Q: The target is a DUF1934 family protein from Macrococcus: MNVWVTTEQKVDQNNEVKTYRNEVEGTLKQRRVPYISYTEVLDAEQVEVRVKMDIEGIRITRHGAIRMDFLFVYGTTTQNVYTTPAGRSVMDVTTTKLDYKAWDSGGRLVIHYKLSEHGADLGQFKYQLDYKEITI

The starting minibinder is: PSLRKRILNLYRQVLVLLMAMGANNSVFLKVIKLLVKVKRLFLSYKAKYGDSDSDSDDGDDDSELNAIYSSLLKEYRSIYQEYFDSVSQ

In silico complex, binder last:
């Protein structure tokens, strides 16, 4: 199913809140779990994004000029590998809210989380993804 | 804060800017390049003053490393402002 994907991410770092928004066409597929795929076009690069809505949690992967594989499990801190041109490391993700709702023509995913690396606080994040069916 | 801690904090700020997904496409390559530059600065600091986890003030008087840090901090602020200009349109 072709979907219109809207993402909003509010980042609170050093008592300053920044809001990042994106809109892109993607796909919703059903395999073992429902997942959304879309491409971020960033300058001359492309980053493939997959959002998998599993019973155990939500998995978001970004693959291209950077690589991230983040697992969000409510009430849990997970250790997640990421790779950039500056190197490979592990990021701790603490998930404080994890809500997914689906209906016939769309859905909404909400994730609240904190990032830290080697004990250093990187900030608090409020992520929302909305998708809706693209009709002809 | 020590030069060591200031370099690490800058790295973390640039990393967060990269990890924020969304409409950052006009600055994405600039953010990646800056992340690499800040990592190289930290590696240069460690080569000179050692690989310690402690918050040492070793190198705080190093005029060369401080000048590079100040230049990269200016670059971060410029990229950050450019992002805001692109999003607020």
């Amino acid at each position: 199913m072709n979907v219109w994907v809207t993402t909003e991410q509010k980042v609170d770092q050093n008592n300053e809140v920044k809001t990042y928004r994106n809109e892109v066409e993607g796909t919703l597929k059903q395999r073992r779990v429902p997942y959304i795929s879309y491409t971020e076009v960033l300058d001359a690069e492309q980053v493939e994004v997959r959002v998998k809505m599993d019973i155990e949690g939500i998995r978001i992967t970004r693959h291209g000029a950077i690589r991230m594989d983040f697992l969000f499990v409510y009430g849990t801190t997970t250790q997640n590998v990421y790779t950039t041109p500056a190197g490979r490391s592990v990021m701790d993700v603490t998930t404080t809210k994890l809500d997914y709702k689906a209906w016939d023509s769309g859905g909404r995913l909400v994730i609240h989380y904190k990032l830290s690396e080697h004990g250093a606080d990187l900030g608090q994040f409020k992520y929302q993804l909305d998708y809706k069916e693209i009709t002809i | 804060p020590s030069l060591r801690k200031r370099i690490l904090n800058l790295y973390r700020q640039v990393l967060v800017l990269l990890m924020a997904m969304g409409a950052n496409n006009s600055v994405f390559l600039k953010v990646i390049k800056l992340l690499v530059k800040v990592k190289r600065l930290f590696l240069s600091y460690k080569a000179k003053y050692g690989d310690s986890d402690s918050d040492s003030d070793d190198g705080d008087d190093d005029s060369e490393l401080n000048a590079i840090y100040s230049s990269l901090l200016k670059e971060y602020r410029s990229i950050y402002q450019e992002y805001f200009d692109s999003v607020s349109q």

Where do they meet?

A: Binder helix 1 lies against the target's strands, helix 2 meets target loops around Ile66 and Pro85, and helix 3 reaches target Lys18 and Tyr20. All structures and binding changes here are computed, not measured.

Q: Would p.Ala23Lys/p.Phe28Trp/p.Tyr83Met strengthen the binder's grip?

A: No, predicted binding stays roughly level. Binder Lys23 adds packing against target Arg21 and Asn22, but Trp28 loses phenylalanine's contacts with target Asp43 and Ala65, and Met83 only grazes target Tyr20. These may cancel out. The start remains the reference, the design each step builds on.

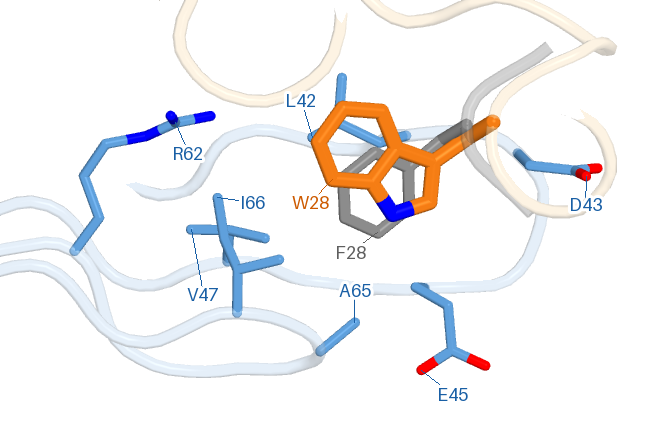
Binder p.Phe28Trp, old side chain gray and new orange, with target Leu42, Ala65 and Ile66 in blue. These views use one predicted model apiece and draw its polar contacts as dashes; some don't hold up in repeat predictions, and the text doesn't count them.

Q: How would you categorise p.Asn25His/p.Ile32Tyr?

A: Affinity-enhancing, by prediction, so it becomes the reference. Binder Tyr32 keeps isoleucine's contact with target Pro85 and also reaches target Ala65, while His25 gives up a backbone hydrogen bond to target Asp43. Binder Met19 gains contacts with target Arg62 and Phe70, so the benefit may be partly indirect.

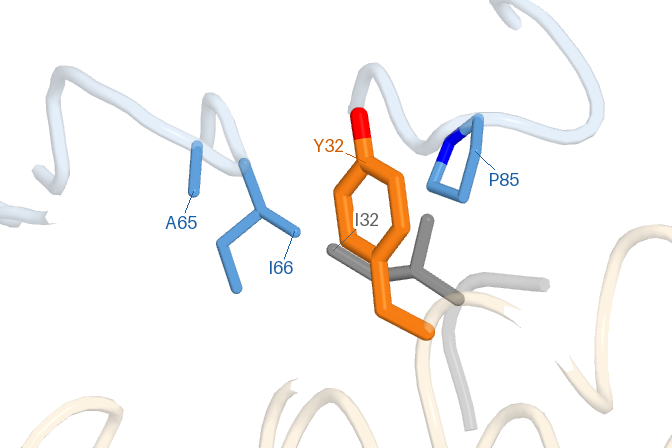
Binder p.Ile32Tyr with target Ala65, Ile66 and Pro85.

Q: Does p.Leu15Phe/p.Met21Gln/p.Tyr80Phe make a better or a worse binder?

A: A far worse one is predicted, with no reliable bound arrangement. In the reference, Leu15 nestles against target Tyr82 and Met91, Met21 makes a backbone hydrogen bond to target Arg62, and Tyr80 rests on target Lys18. A ring at position 15 may be too bulky.

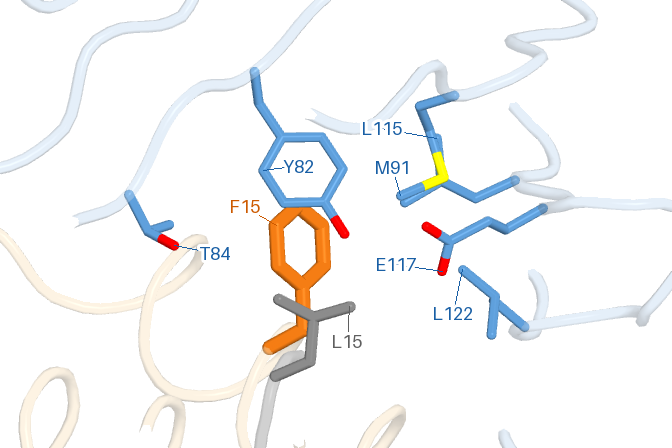
Binder p.Leu15Phe with target Tyr82 and Met91.

Q: Is p.Asn24Ser/p.Lys39Arg worth it?

A: Probably not; binding is predicted to fall sharply, and the binder's placement becomes uncertain. Its loop residue Asn24 ordinarily hydrogen-bonds to target Asn22, and its Lys39 to the backbone of target Ala86. Serine may be too short, or arginine's broad tip may fit poorly.

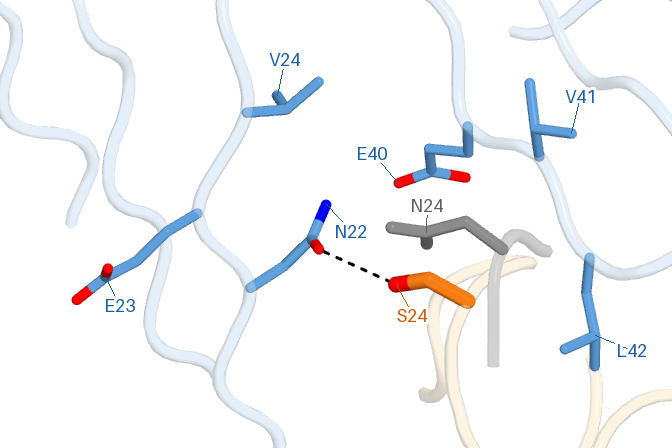
Binder p.Asn24Ser with target Asn22, Glu40 and Val41.

Q: Would p.Tyr32Ile/p.Asp57Glu/p.Ser86Ile hurt how the binder sticks?

A: Yes, it's predicted to hurt badly. Binder Ile32 trades target Ala65 for Ile66, and binder Met21 loses its bond to target Arg62. Binder positions 57 and 86 make no lasting contact before or after, though that does not clear them.

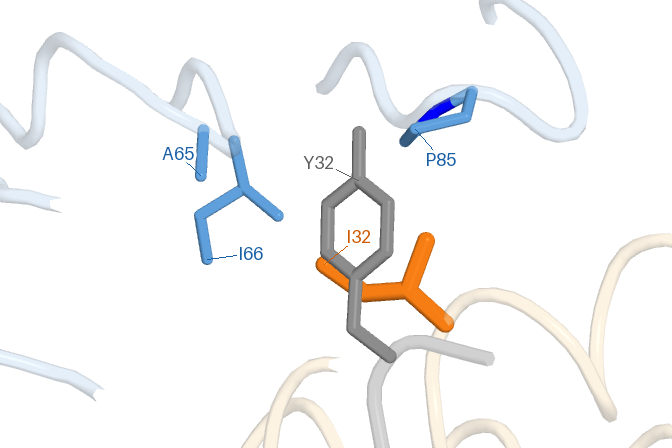
Binder p.Tyr32Ile with target Ala65, Ile66 and Pro85.

Q: Would p.Val16Met/p.Leu18Phe/p.Lys39Arg strengthen the grip?

A: No, the predicted grip weakens greatly, leaving no dependable complex. In the reference, Val16 touches target Gln13 and Phe125, and Leu18 touches target Ile66 and Thr84. Larger side chains may crowd these spots, and Arg39 may disturb the bond to target Ala86.

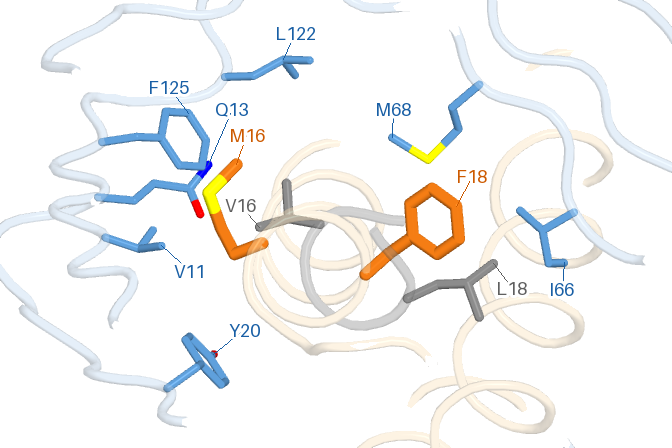
Binder p.Val16Met/p.Leu18Phe with target Gln13, Ile66 and Phe125.

Q: Which category fits p.Ala20Ser/p.Tyr32Ile/p.Ser44Arg?

A: Affinity-enhancing, as modelled, and this becomes the reference. Binder Ser20 keeps alanine's packing against target Tyr20 and adds a hydrogen bond to target Gln9, a plausible benefit for little extra bulk. Binder Arg44 is off the interface, and Ile32 lets go of target Ala65. Since p.Tyr32Ile also appears in a losing step, it cannot alone explain both outcomes.

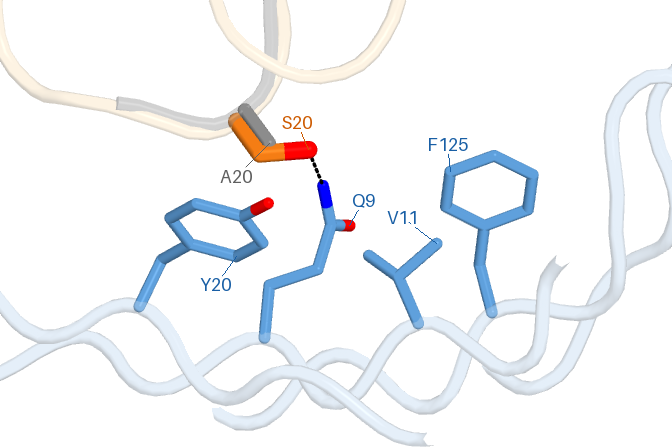
Binder p.Ala20Ser with target Gln9 and Tyr20.

Q: Is the binder better or worse with p.Gln13Tyr/p.Val16Leu/p.Ser20Thr?

A: Far worse, by prediction, and it cannot be placed reliably. Binder Gln13 only brushes the target in the reference, but Val16 fits against target Val11, Gln13 and Phe125, and Ser20 against target Tyr20. All three replacements are larger, suggesting crowding along helix 1.

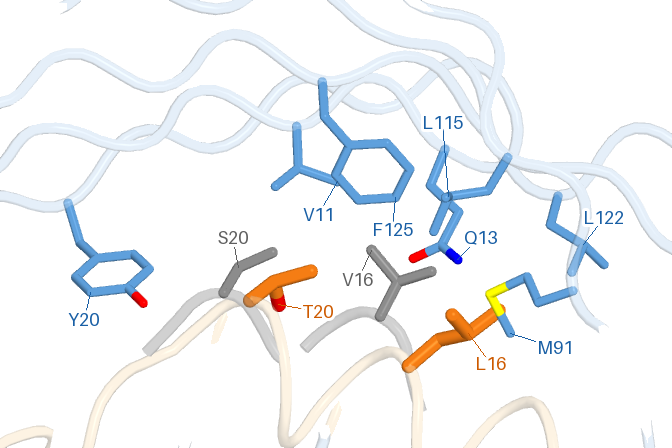
Binder p.Val16Leu/p.Ser20Thr with target Val11, Tyr20 and Phe125.

Q: I'm thinking about p.Val16Lys/p.Lys39Phe/p.Tyr80Thr. Worth it?

A: Probably not; a steep fall is predicted, with no settled fit. Binder Lys16 would bring charge beside the target's nonpolar Val11 and Phe125. Phe39 lacks lysine's hydrogen-bonding tip, and Thr80 may not reach target Lys18 and Tyr20.

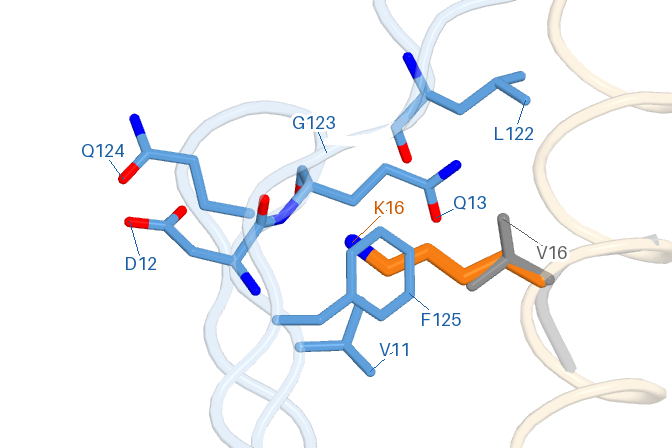
Binder p.Val16Lys, laid onto the reference's pose, with target Val11, Gln13 and Phe125.

Q: Would p.Gln13Lys/p.Lys74Glu/p.Tyr80Phe hurt?

A: No, little effect is predicted, and the reference stays. Binder Lys13 and Glu74 make no lasting contact, while Phe80 loses target Tyr20 but still leans on target Lys18. The hydroxyl at position 80 seems dispensable.

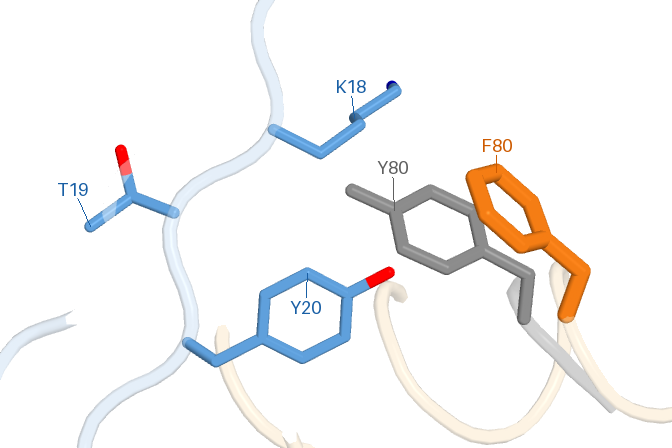
Binder p.Tyr80Phe with target Lys18 and Tyr20.

Q: Would p.Leu15Asn/p.Met19Arg/p.Leu29Phe tighten the hold?

A: No, the computed hold is far weaker, and the arrangement uncertain. In the reference, Leu15 and Met19 cover a hydrophobic patch of target Phe70, Tyr82, Met91 and Leu115, which probably suits neither an amide nor a charge. Replacing Leu29, beside target Glu45, may also contribute.

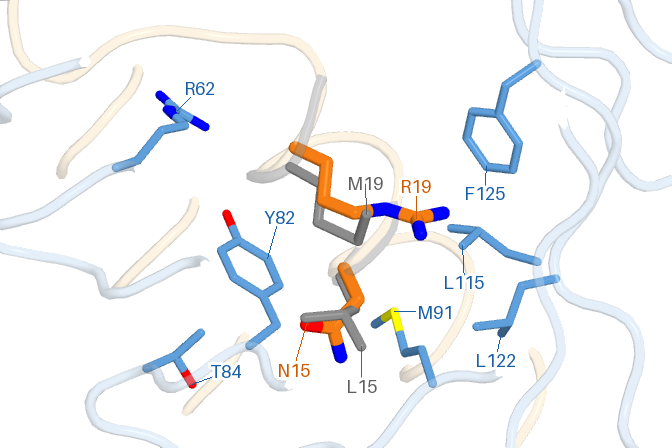
Binder p.Leu15Asn/p.Met19Arg, laid onto the reference's pose, with target Tyr82, Met91 and Leu115.

Q: How would you classify p.Met19Gly/p.Tyr80Glu?

A: Strongly affinity-reducing, by prediction, with no trustworthy placement. Glycine removes the binder's side chain from that same patch and may loosen helix 1, while glutamate replaces the ring resting on target Lys18 and Tyr20.

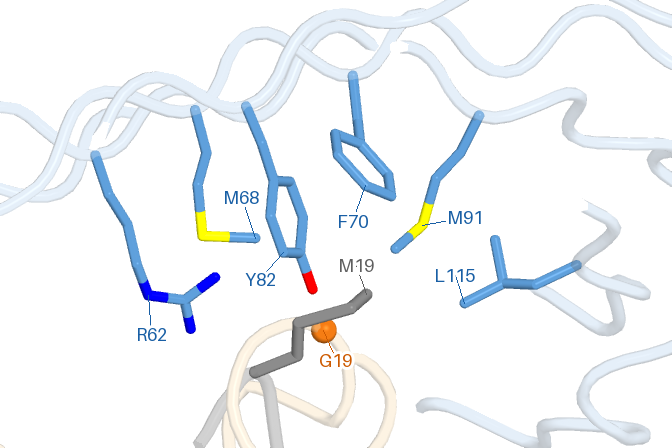
Binder p.Met19Gly with target Phe70, Tyr82 and Leu115.

Q: Does p.Gln13Asn/p.Ala23Gln/p.Asn24Met improve or worsen the binder?

A: It is predicted to be far worse. Binder Met24 loses asparagine's hydrogen bond to target Asn22, Gln23 adds contact with target Arg62, and Asn13 remains peripheral. Binder Leu15, Leu18 and Met19 all lose some packing, so the bulkier loop may unseat helix 1.

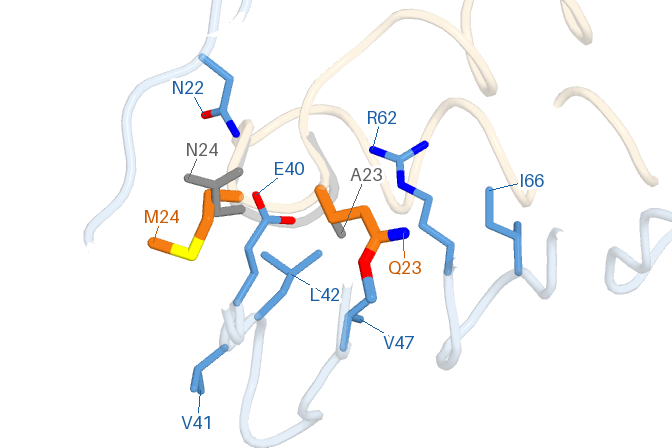
Binder p.Ala23Gln/p.Asn24Met with target Asn22, Glu40 and Arg62.

Q: Is p.Arg12Pro/p.Gln13Lys/p.Tyr76Glu worthwhile?

A: Probably not; predicted binding drops steeply. Binder Glu76 swaps a hydrogen bond for a salt bridge with target Lys18, but binder Lys13 brings a positive charge near that same lysine. Binder Pro12 still touches target Leu122, though proline may distort helix 1. The contacts alone don't settle the cause.

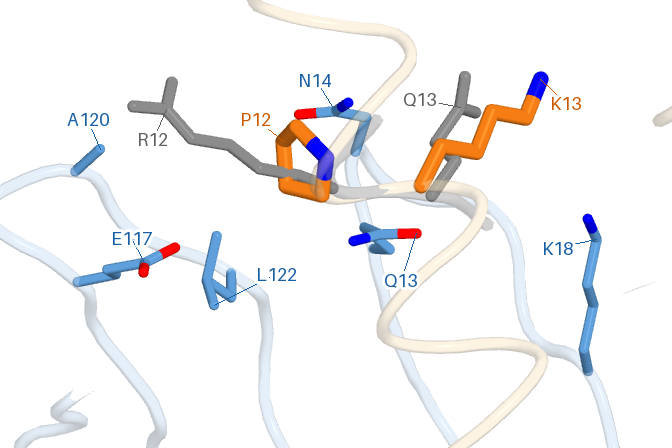
Binder p.Arg12Pro/p.Gln13Lys with target Lys18 and Leu122.

Q: Would p.Leu15Tyr/p.Val16Leu/p.Tyr83Leu harm binding?

A: Yes, severe harm is predicted, and no convincing complex emerges. Enlarging binder positions 15 and 16 may again crowd the target's strands, and Leu83 removes a tyrosine that lies against target Tyr20 and hydrogen-bonds to the backbone of target Arg21.

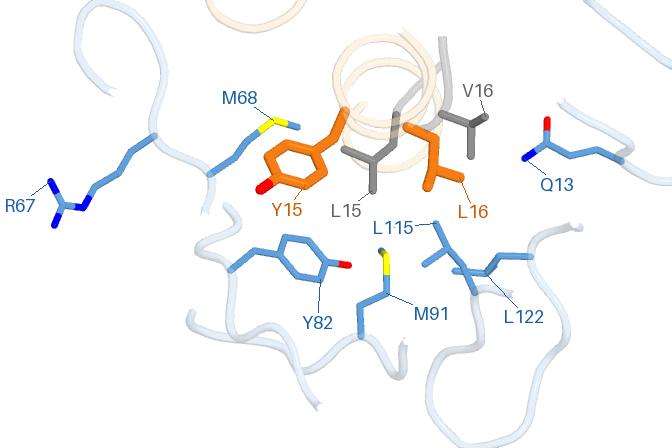
Binder p.Leu15Tyr/p.Val16Leu with target Gln13, Tyr82 and Met91.

Q: Would p.Leu17Phe/p.His25Asn/p.Phe84Glu strengthen the grip?

A: Yes, predicted binding strengthens, making this the reference. Binder Phe17 keeps leucine's contact with target Tyr20, perhaps benefiting from ring-to-ring packing. Asn25, like histidine, only skims target Leu42, and position 84 stays off the interface. Binder Met19 trades target Met91 for Phe125 and gains a backbone hydrogen bond to target Tyr82. No single edit can take the credit.

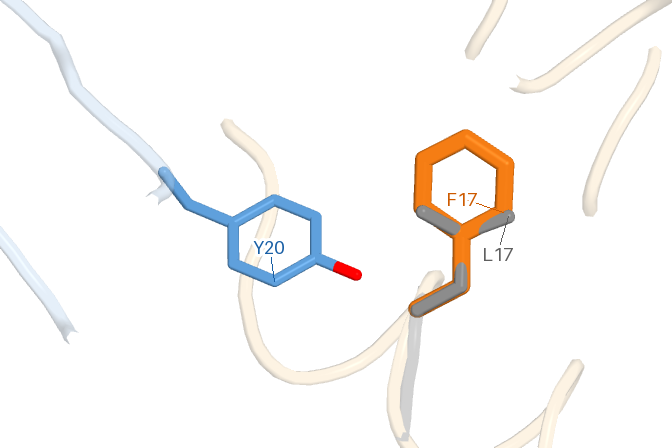
Binder p.Leu17Phe with target Tyr20.

Q: How would you categorise p.Leu15Asp/p.Ser20Thr/p.Phe28Leu?

A: Strongly affinity-reducing, as computed. Binder Asp15 gains a backbone hydrogen bond to target Tyr82 but loses target Met91 and puts charge on a hydrophobic surface. Thr20 loses the hydrogen bond to target Gln9, and Leu28 gives up packing against target Val47, Ala65 and Ile66. Each could contribute.

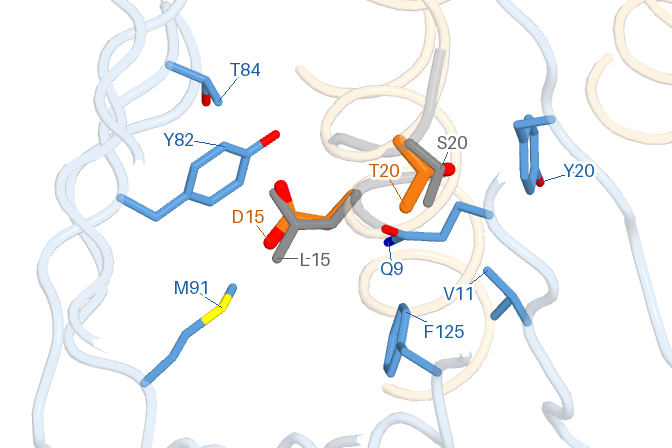
Binder p.Leu15Asp/p.Ser20Thr with target Gln9, Tyr20 and Tyr82.

Q: Which design is best overall?

A: The one carrying p.Leu17Phe/p.Ala20Ser/p.Ser44Arg/p.Phe84Glu, with positions 25 and 32 back at their starting residues. It is predicted to bind far better than the start, with a confidently modelled interface: PSLRKRILNLYRQVLVFLMSMGANNSVFLKVIKLLVKVKRLFLRYKAKYGDSDSDSDDGDDDSELNAIYSSLLKEYRSIYQEYEDSVSQ

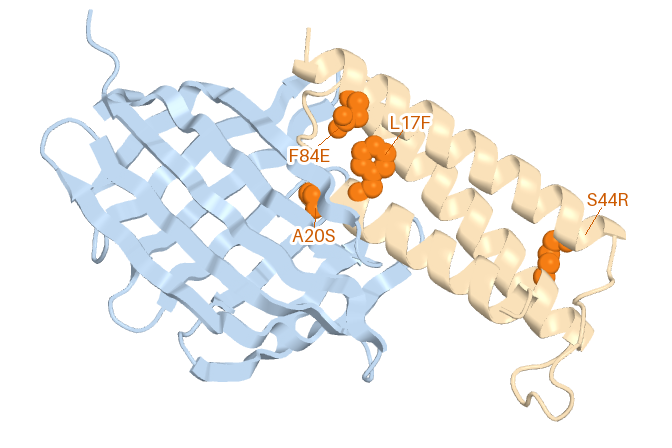
The final complex, target pale blue and binder pale orange, with side chains that differ from the start as orange spheres.

Q: What does this target want from a binder?

A: The predictions favor nonpolar side chains of modest bulk on helix 1: Leu15 and Met19 on the patch around target Tyr82, Val16 against target Phe125, and Leu18 against target Ile66. Beside them, Phe17 meets target Tyr20 and small, polar Ser20 bonds to target Gln9.

They also favor keeping the binder's small Ala23 and hydrogen-bonding Asn24 in the loop, Phe28 and Lys39 on helix 2, and aromatic rings at 80 and 83 near target Lys18 and Tyr20.

They disfavor variants with extra bulk or charge at binder positions 15 and 16, glycine or arginine at 19, threonine at 20, or proline in helix 1. Since every step combines edits, these individual preferences remain inferences.